The target was a DUF1653 domain-containing protein from Bacillaceae.

Target sequence: MEGRIIVKRGEFYKHFKGNTYQVMGLALDSESKEVMVIYKSFKDEITWVRPYSEFTDVHPEHNVKRFKKVEVTE

Starting nanobody, numbered sequentially along the chain: QVQLQESGGGLVQAGGSLRLSCAASGRTSSINIMGWFRQAPGKEREFVAAILLDEPLSYDADSVKGRFAISRDNAKNTVYLQMNSLKPEDTAVYYCAAALTVGPLPRLSQYDYWGQGTQVTVSS

The predicted pose of the binder on its target:
């Protein structure tokens, strides 16, 4: 059975379009108090933010996990 | 199936302290958030505090900030609410809640499981 997805600081994720990101941490949206994932692109080093629920969802149009956890050797 | 059991409520004088506990049992590995709400007679249930179980991110309602602190015992599937500097307006039934998904921490509809509640009464 697929368990819940747990997003932690330092983990690496691959977006379904192929780019890899590192989770930099979690934060709260100051208005809604929604939990946000802060993640950094290795391609261009831009830091992004997205709701935790969306980061861990199945993409509604493509029917695949939006992000998949990957292992990165040092 | 998740069951939540609150404990630690009671009667206390204003300015006093209590520590509430909420023990989770059942399929506890599926829980992402645990928190506390409270309900005084004639009022709607209101958010008190919540914490993510796998990362140290928590949030306290403004009405209790600096006086209450939520914490987690990683080994016991238990969260605590340390309540200090208690006031008569803190009198309420305190409910433990658990959420299987991660969403807005104070949102009542975010929480999937609820305990039966524990009474806290703060006398003048």
């Amino acid at each position: 059975m697929e368990g819940r997805i747990i997003v932690k600081r330092g983990e690496f994720y691959k977006h379904f379009k192929g780019n890899t990101y590192q989770v930099m941490g979690l934060a709260l949206d100051s208005e809604s108090k929604e939990v946000m994932v802060i993640y950094k692109s290795f391609k261009d080093e831009i830091t992004w933010v997205r709701p935790y629920s969306e980061f861990t969802d199945v993409h509604p149009e493509h029917n695949v996990k939006r992000f998949k956890k990957v292992e990165v050797t040092e | 199936q998740v069951q939540l059991q609150e404990s630690g409520g009671g009667l206390v004088q204003a300015g006093g302290s209590l520590r509430l506990s909420c023990a989770a049992s059942g399929r506890t590995s599926s829980i992402n958030i645990m928190g506390w709400f409270r309900q005084a007679p004639g009022k709607e249930r209101e958010f008190v505090a919540a914490i993510l179980l796998d990362e140290p991110l928590s949030y306290d309602a403004d009405s209790v900030k600096g006086r209450f602190a939520i914490s987690r015992d990683n080994a016991k599937n238990t969260v605590y609410l340390q309540m200090n500097s208690l006031k008569p307006e803190d009198t309420a039934v305190y409910y433990c809640a658990a959420a299987l998904t991660v969403g807005p921490l104070p949102r009542l509809s975010q929480y999937d499981y609820w305990g039966q509640g524990t009474q806290v009464t703060v006398s003048s």

All structures and binding effects described here were predicted by computation, not measured in the laboratory.

## Step 1

With tryptophan in place of both Glu55 and Leu57 in the binder's CDR2, predicted affinity was lower than for the starting design, which remained the incumbent. Glu55 had touched target Lys8 and Leu26 and hydrogen-bonded to the Arg9 backbone, while Leu57 had rested against Ala27, Leu28 and Val35. The variant could not be placed reliably, perhaps because the rings were too bulky.

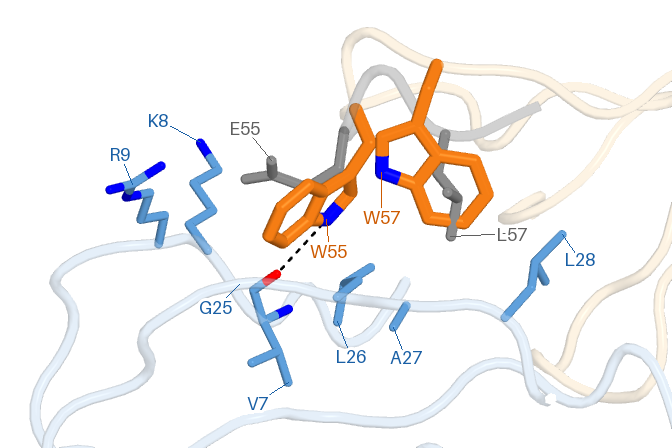
Tryptophan in place of Glu55 and Leu57 near target Lys8, Leu26 and Leu28, with old side chains gray, new ones orange and target residues blue. Dashes in these pictures mark polar contacts in a single prediction; the text follows the consensus of the predictions, so the two can differ.

## Step 2

Phenylalanine in place of Asp54 (CDR2) and lysine in place of Pro104 (CDR3) improved predicted binding, giving a new incumbent. Position 54 gave up a salt bridge with target Arg4 but now reached Leu26 and Tyr52 as well as Ile6, a largely nonpolar patch suited to an aromatic ring. Lys104 added target Ser32 to the existing Glu34 contact. Binder Gly103 gained a backbone hydrogen bond with target Val35, although binder Ile31 lost one to Arg4. Either swap could have supplied the benefit.

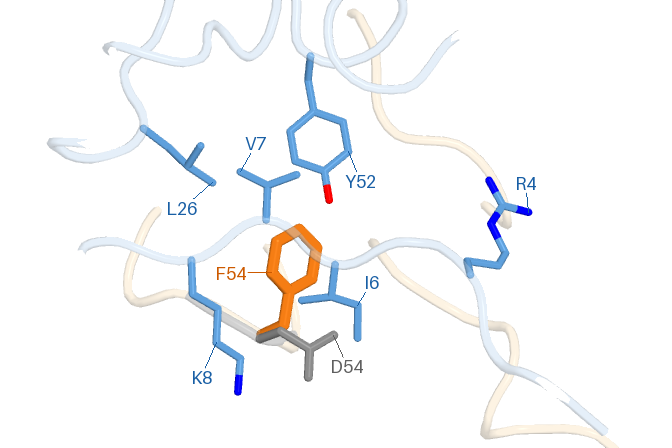
Phenylalanine in place of Asp54, with target Arg4, Ile6, Leu26 and Tyr52.

## Step 3

Leucine in place of Phe54, with arginine in place of Lys104, was predicted to be deleterious. Leu54 touched target Met1, Arg4 and Ile6 but missed Leu26 and Tyr52, and binder Glu55 lost its bond to Arg9. Arg104 formed a salt bridge with target Glu34, apparently too little to compensate.

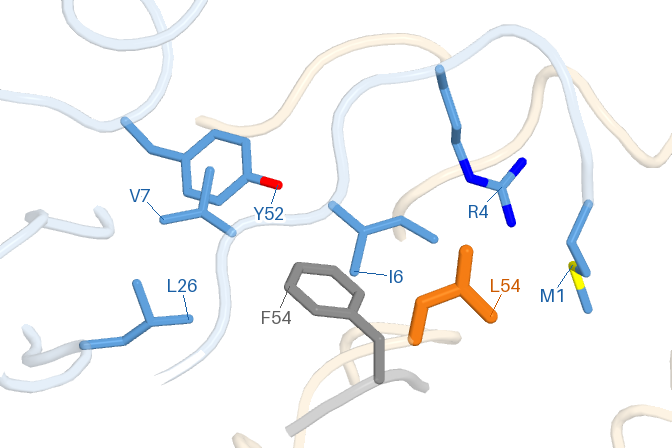
Leucine in place of Phe54, with target Met1, Arg4, Ile6, Leu26 and Tyr52.

## Step 4

Isoleucine in place of Leu52 (CDR2) and threonine in place of Phe54 gave a design inferior by the score. Ile52 preserved the contact with target Val35, though binder Leu57 lost it. Thr54 retained only target Ile6, suggesting that it was too small to span the patch. Binder Ile31 regained its bond to Arg4.

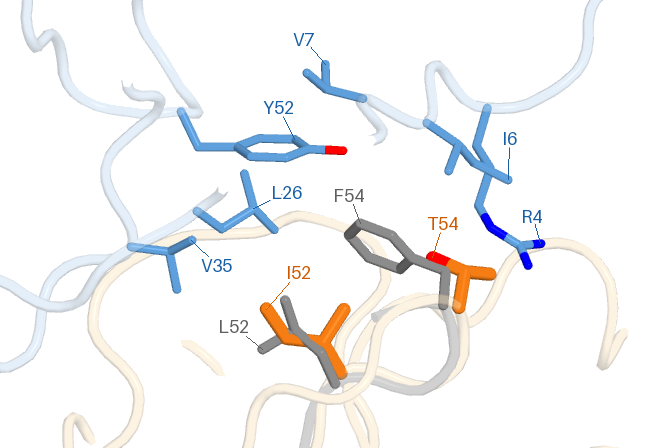
Isoleucine in place of Leu52 and threonine in place of Phe54, with target Ile6, Leu26, Val35 and Tyr52.

## Step 5

With leucine in place of Phe54 and isoleucine in place of Leu105 (CDR3), predicted affinity was much lower. Leu54 again missed target Leu26 and Tyr52, and the Glu55 bond to Arg9 disappeared. Ile105 kept leucine's contacts with target Leu28 and Val35 and its backbone bond with Lys33, so the contacts did not explain the size of the drop.

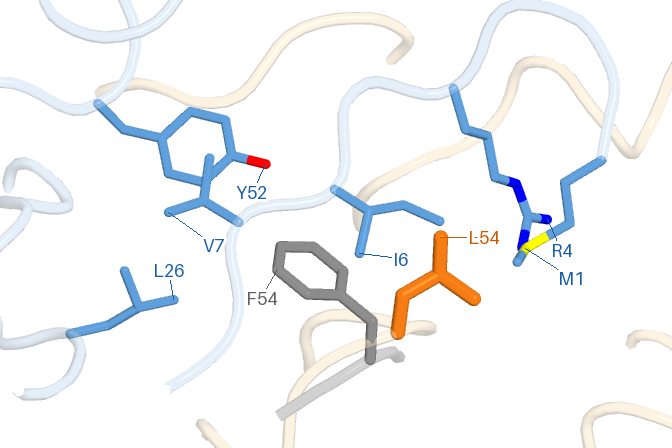
Leucine in place of Phe54, with target Arg4, Ile6, Leu26 and Tyr52.

## Step 6

Tyrosine in place of Asn32 (CDR1) and phenylalanine in place of Pro106 (CDR3) were expected to reduce affinity. Whereas Asn32 had only grazed target Arg4, Tyr32 lay against it and hydrogen-bonded to the Ile5 backbone. Phe106 still met target Lys33, but binder Leu57 lost Val35. Removing proline's constraint on the loop may have outweighed the gains.

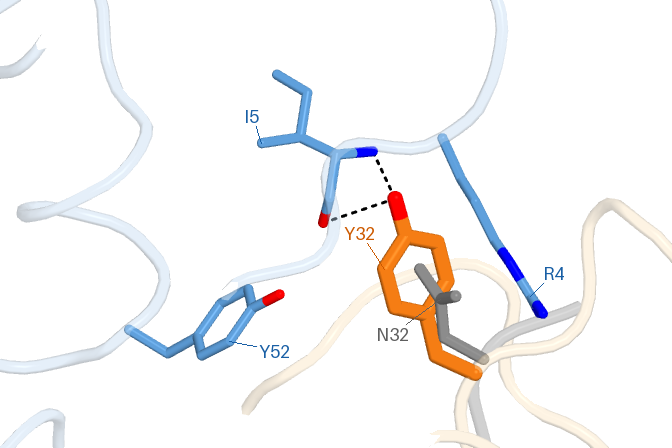
Tyrosine in place of Asn32, with target Arg4, Ile5 and Tyr52.

## Step 7

Predicted binding was reduced with arginine in place of Thr101 (CDR3) and proline in place of Lys104. Neither residue at 101 made lasting target contact. Pro104 kept target Glu34 but lost Ser32, and Val35 lost both its contact with binder Leu57 and its backbone bond with Gly103. Proline's restricted geometry may have disfavored that backbone pairing.

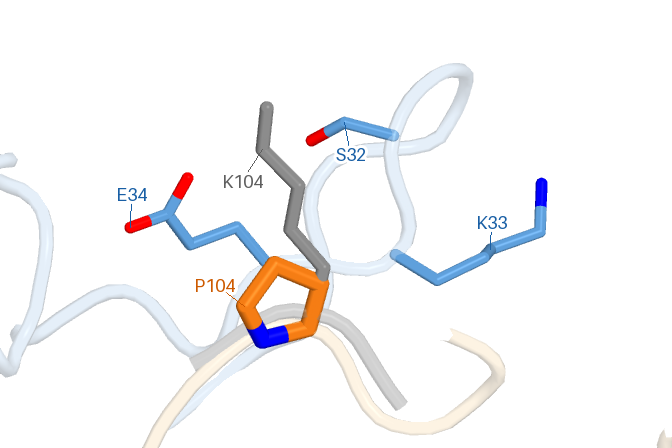
Proline in place of Lys104, with target Ser32, Lys33 and Glu34.

## Step 8

Phenylalanine in place of Leu52 and tryptophan in place of Val102 (CDR3) were predicted to be strongly deleterious. Both original residues had touched target Val35, and Val102 also met target Tyr52. No dependable binding orientation emerged, possibly because the larger rings crowded the same spot.

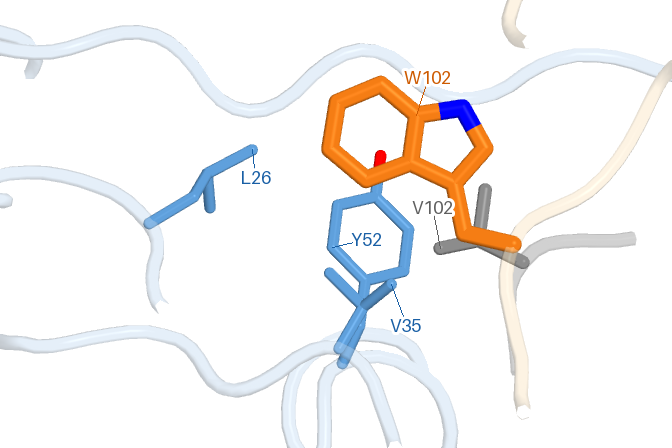
Tryptophan in place of Val102, with target Leu26, Val35 and Tyr52.

## Step 9

With lysine in place of Asn32 and aspartate in place of Glu55, predicted affinity was higher, and the variant became the incumbent. Lys32 lay against target Arg4 and Ile6, where asparagine had merely brushed Arg4; its long hydrocarbon stem plausibly provided the extra surface. The shorter Asp55 kept target Leu26 but gave up Lys8 and the Arg9 bond, which thus appeared dispensable.

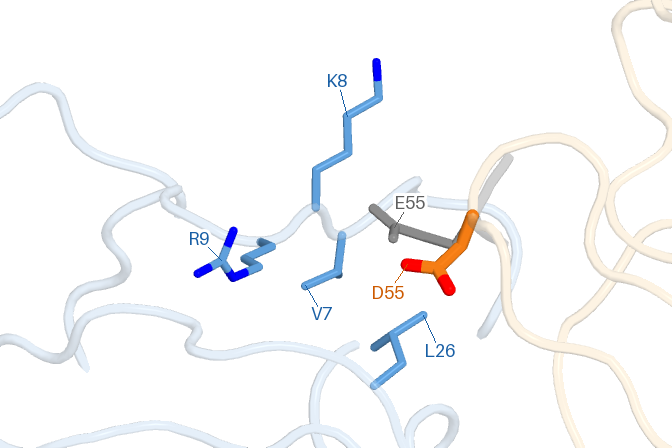
Aspartate in place of Glu55, with target Lys8, Arg9 and Leu26.

## Step 10

Tyrosine in place of Lys32, with lysine in place of Gly103 (CDR3), was inferior by the score. Tyr32 kept target Arg4 but traded Ile6 for a hydrogen bond to the Ile5 backbone. Lys103 preserved the backbone bond with target Val35 and added Ser53, while binder Thr101 lost a contact it had acquired with Arg4. Losing the Ile6 contact or glycine's flexibility could have been responsible.

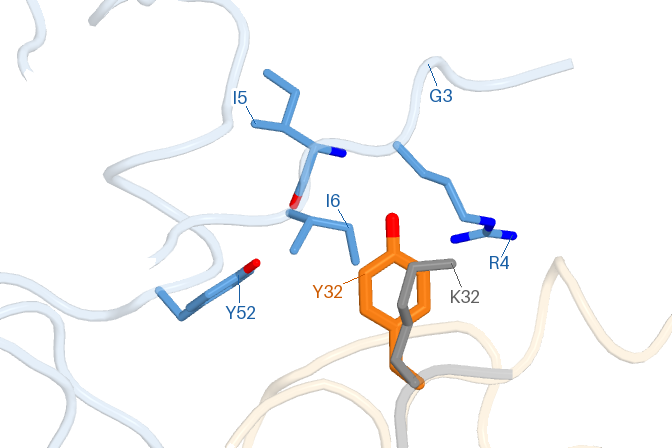
Tyrosine in place of Lys32, with target Arg4, Ile5 and Ile6.

## Step 11

Methionine in place of Asp55 and proline in place of Lys104 were expected to reduce affinity sharply. Met55 reached target Lys8 as well as Leu26, while Pro104 lost target Ser32. Target Val35 parted from binder Leu52 and Leu57 and lost its bond with Gly103. This echo of step 7 implicated proline, without isolating it.

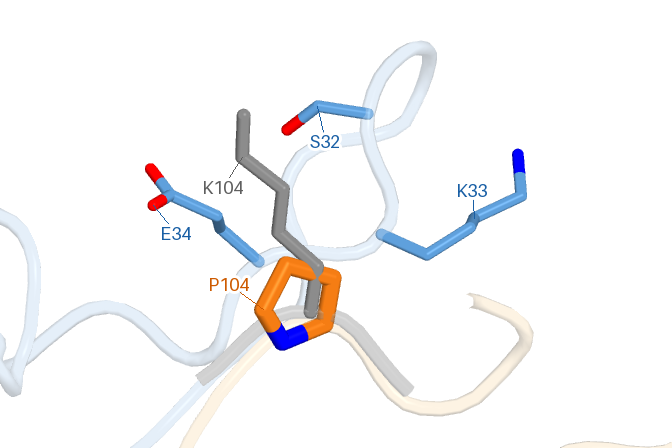
Proline in place of Lys104, with target Ser32, Lys33 and Glu34.

## Step 12

Predicted affinity was far lower with asparagine in place of Lys104 and glutamine in place of Leu105. Asn104 hydrogen-bonded to the backbone of target Ser32 but left Glu34. Gln105 only skimmed target Leu28, Lys33 and Val35, without leucine's backbone bond, and binder Leu52 lost Val35. A polar amide probably suited this hydrophobic surface poorly.

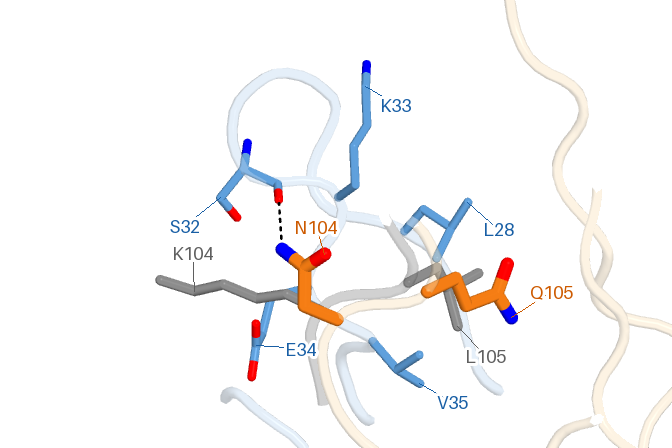
Asparagine in place of Lys104 and glutamine in place of Leu105, with target Leu28, Ser32, Lys33, Glu34 and Val35.

## Step 13

Threonine in place of Tyr59 (CDR2) and serine in place of Thr101 were predicted to be beneficial, and both were carried forward. Thr59 kept target Leu28 but lost Lys33, and Ser101 kept target Gly3 but lost Arg4. Binder Lys32 gained a hydrogen bond to the Arg4 backbone, while binder Leu52 left Val35. The smaller side chains may have let the loops settle better, though the contacts offered no clear explanation.

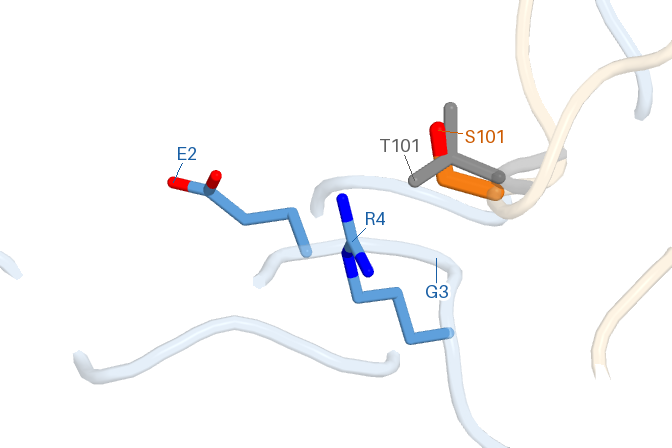
Serine in place of Thr101, with target Glu2, Gly3 and Arg4.

## Step 14

Aspartate in place of Phe54 and arginine in place of Ser101 reduced predicted binding. Asp54 touched only target Ile6, without restoring the original salt bridge, and Arg101 lost target Gly3 and found no stable partner. The binder shifted, breaking the contact of its Leu100 with Arg4 and the backbone bond of its Val102 with Gly3.

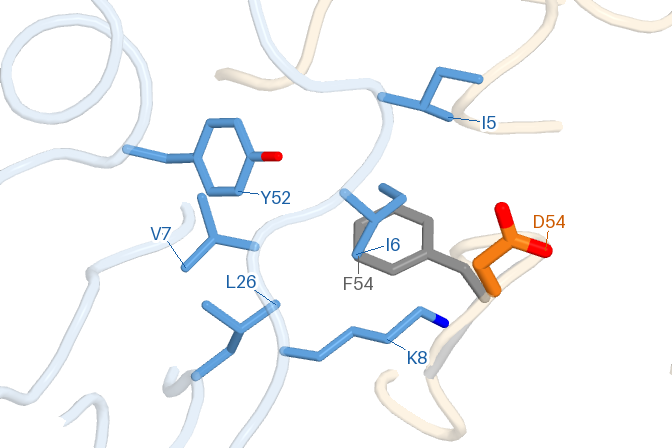
Aspartate in place of Phe54, with target Ile6, Leu26 and Tyr52.

## Step 15

Methionine in place of Val102, with tyrosine in place of Leu105, was far inferior by the score. Tyr105 kept leucine's contacts, and Met102 still met target Val35 and Tyr52 but lost the Gly3 backbone bond. Despite gains elsewhere, binder Leu57, Leu100 and Ser101 lost target Val35, Arg4 and Gly3, respectively. The added bulk may have displaced CDR3.

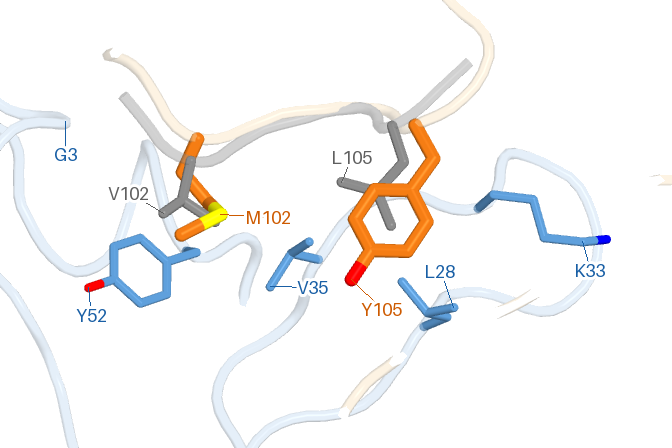
Methionine in place of Val102 and tyrosine in place of Leu105, with target Gly3, Leu28, Val35 and Tyr52.

## Step 16

With isoleucine in place of Phe54 and glutamine in place of Ser101, predicted binding was greatly reduced. Ile54 reached target Ile6 and Tyr52 but not Leu26, while Gln101 left target Gly3 and only brushed Arg4. Binder Lys32 lost its bond to Arg4, and binder Leu57 and Thr59 lost Val35 and Leu28, respectively. Incomplete coverage of the nonpolar patch probably contributed.

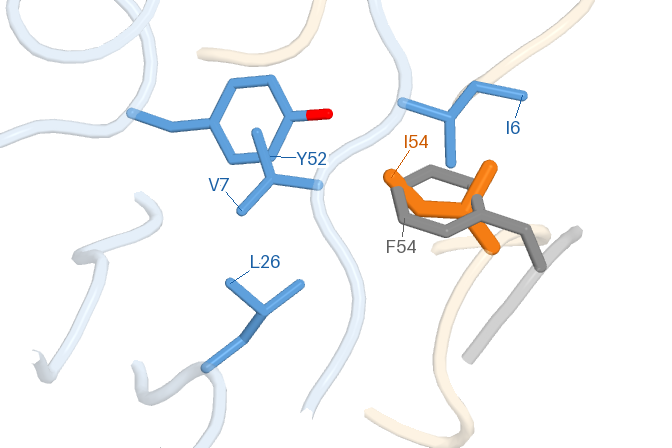
Isoleucine in place of Phe54, with target Ile6, Leu26 and Tyr52.

## Final design

The step 13 incumbent was best overall, with a confidently modelled interface and predicted affinity far above that of the start. It carried the swaps to Lys32, Phe54, Asp55, Thr59, Ser101 and Lys104.

Final sequence: QVQLQESGGGLVQAGGSLRLSCAASGRTSSIKIMGWFRQAPGKEREFVAAILLFDPLSTDADSVKGRFAISRDNAKNTVYLQMNSLKPEDTAVYYCAAALSVGKLPRLSQYDYWGQGTQVTVSS

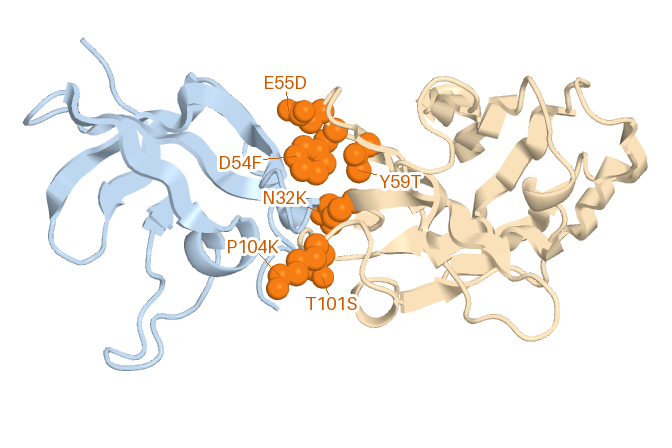
The final complex, with the target pale blue, the binder pale orange and side chains that differ from the start as orange spheres.

Although swaps were always paired, leaving individual effects uncertain, the predictions favored hydrophobic coverage supported by backbone hydrogen bonds. Binder position 54 preferred phenylalanine, the only residue tried that spanned target Ile6, Leu26 and Tyr52. Moderately sized aliphatic residues at binder 57, 102 and 105 covered target Val35 and its surroundings, while the backbones of binder 102, 103 and 105 paired with target Gly3, Val35 and Lys33. The favored binder also had lysine at 32 against target Arg4 and Ile6, lysine at 104 against target Glu34, and small polar residues at 55, 59 and 101.

The predictions argued against smaller residues at binder 54, proline at 104, glutamine at 105, long side chains at 101 and extra bulk around target Val35. A new salt bridge or hydrogen bond did not by itself ensure higher predicted affinity.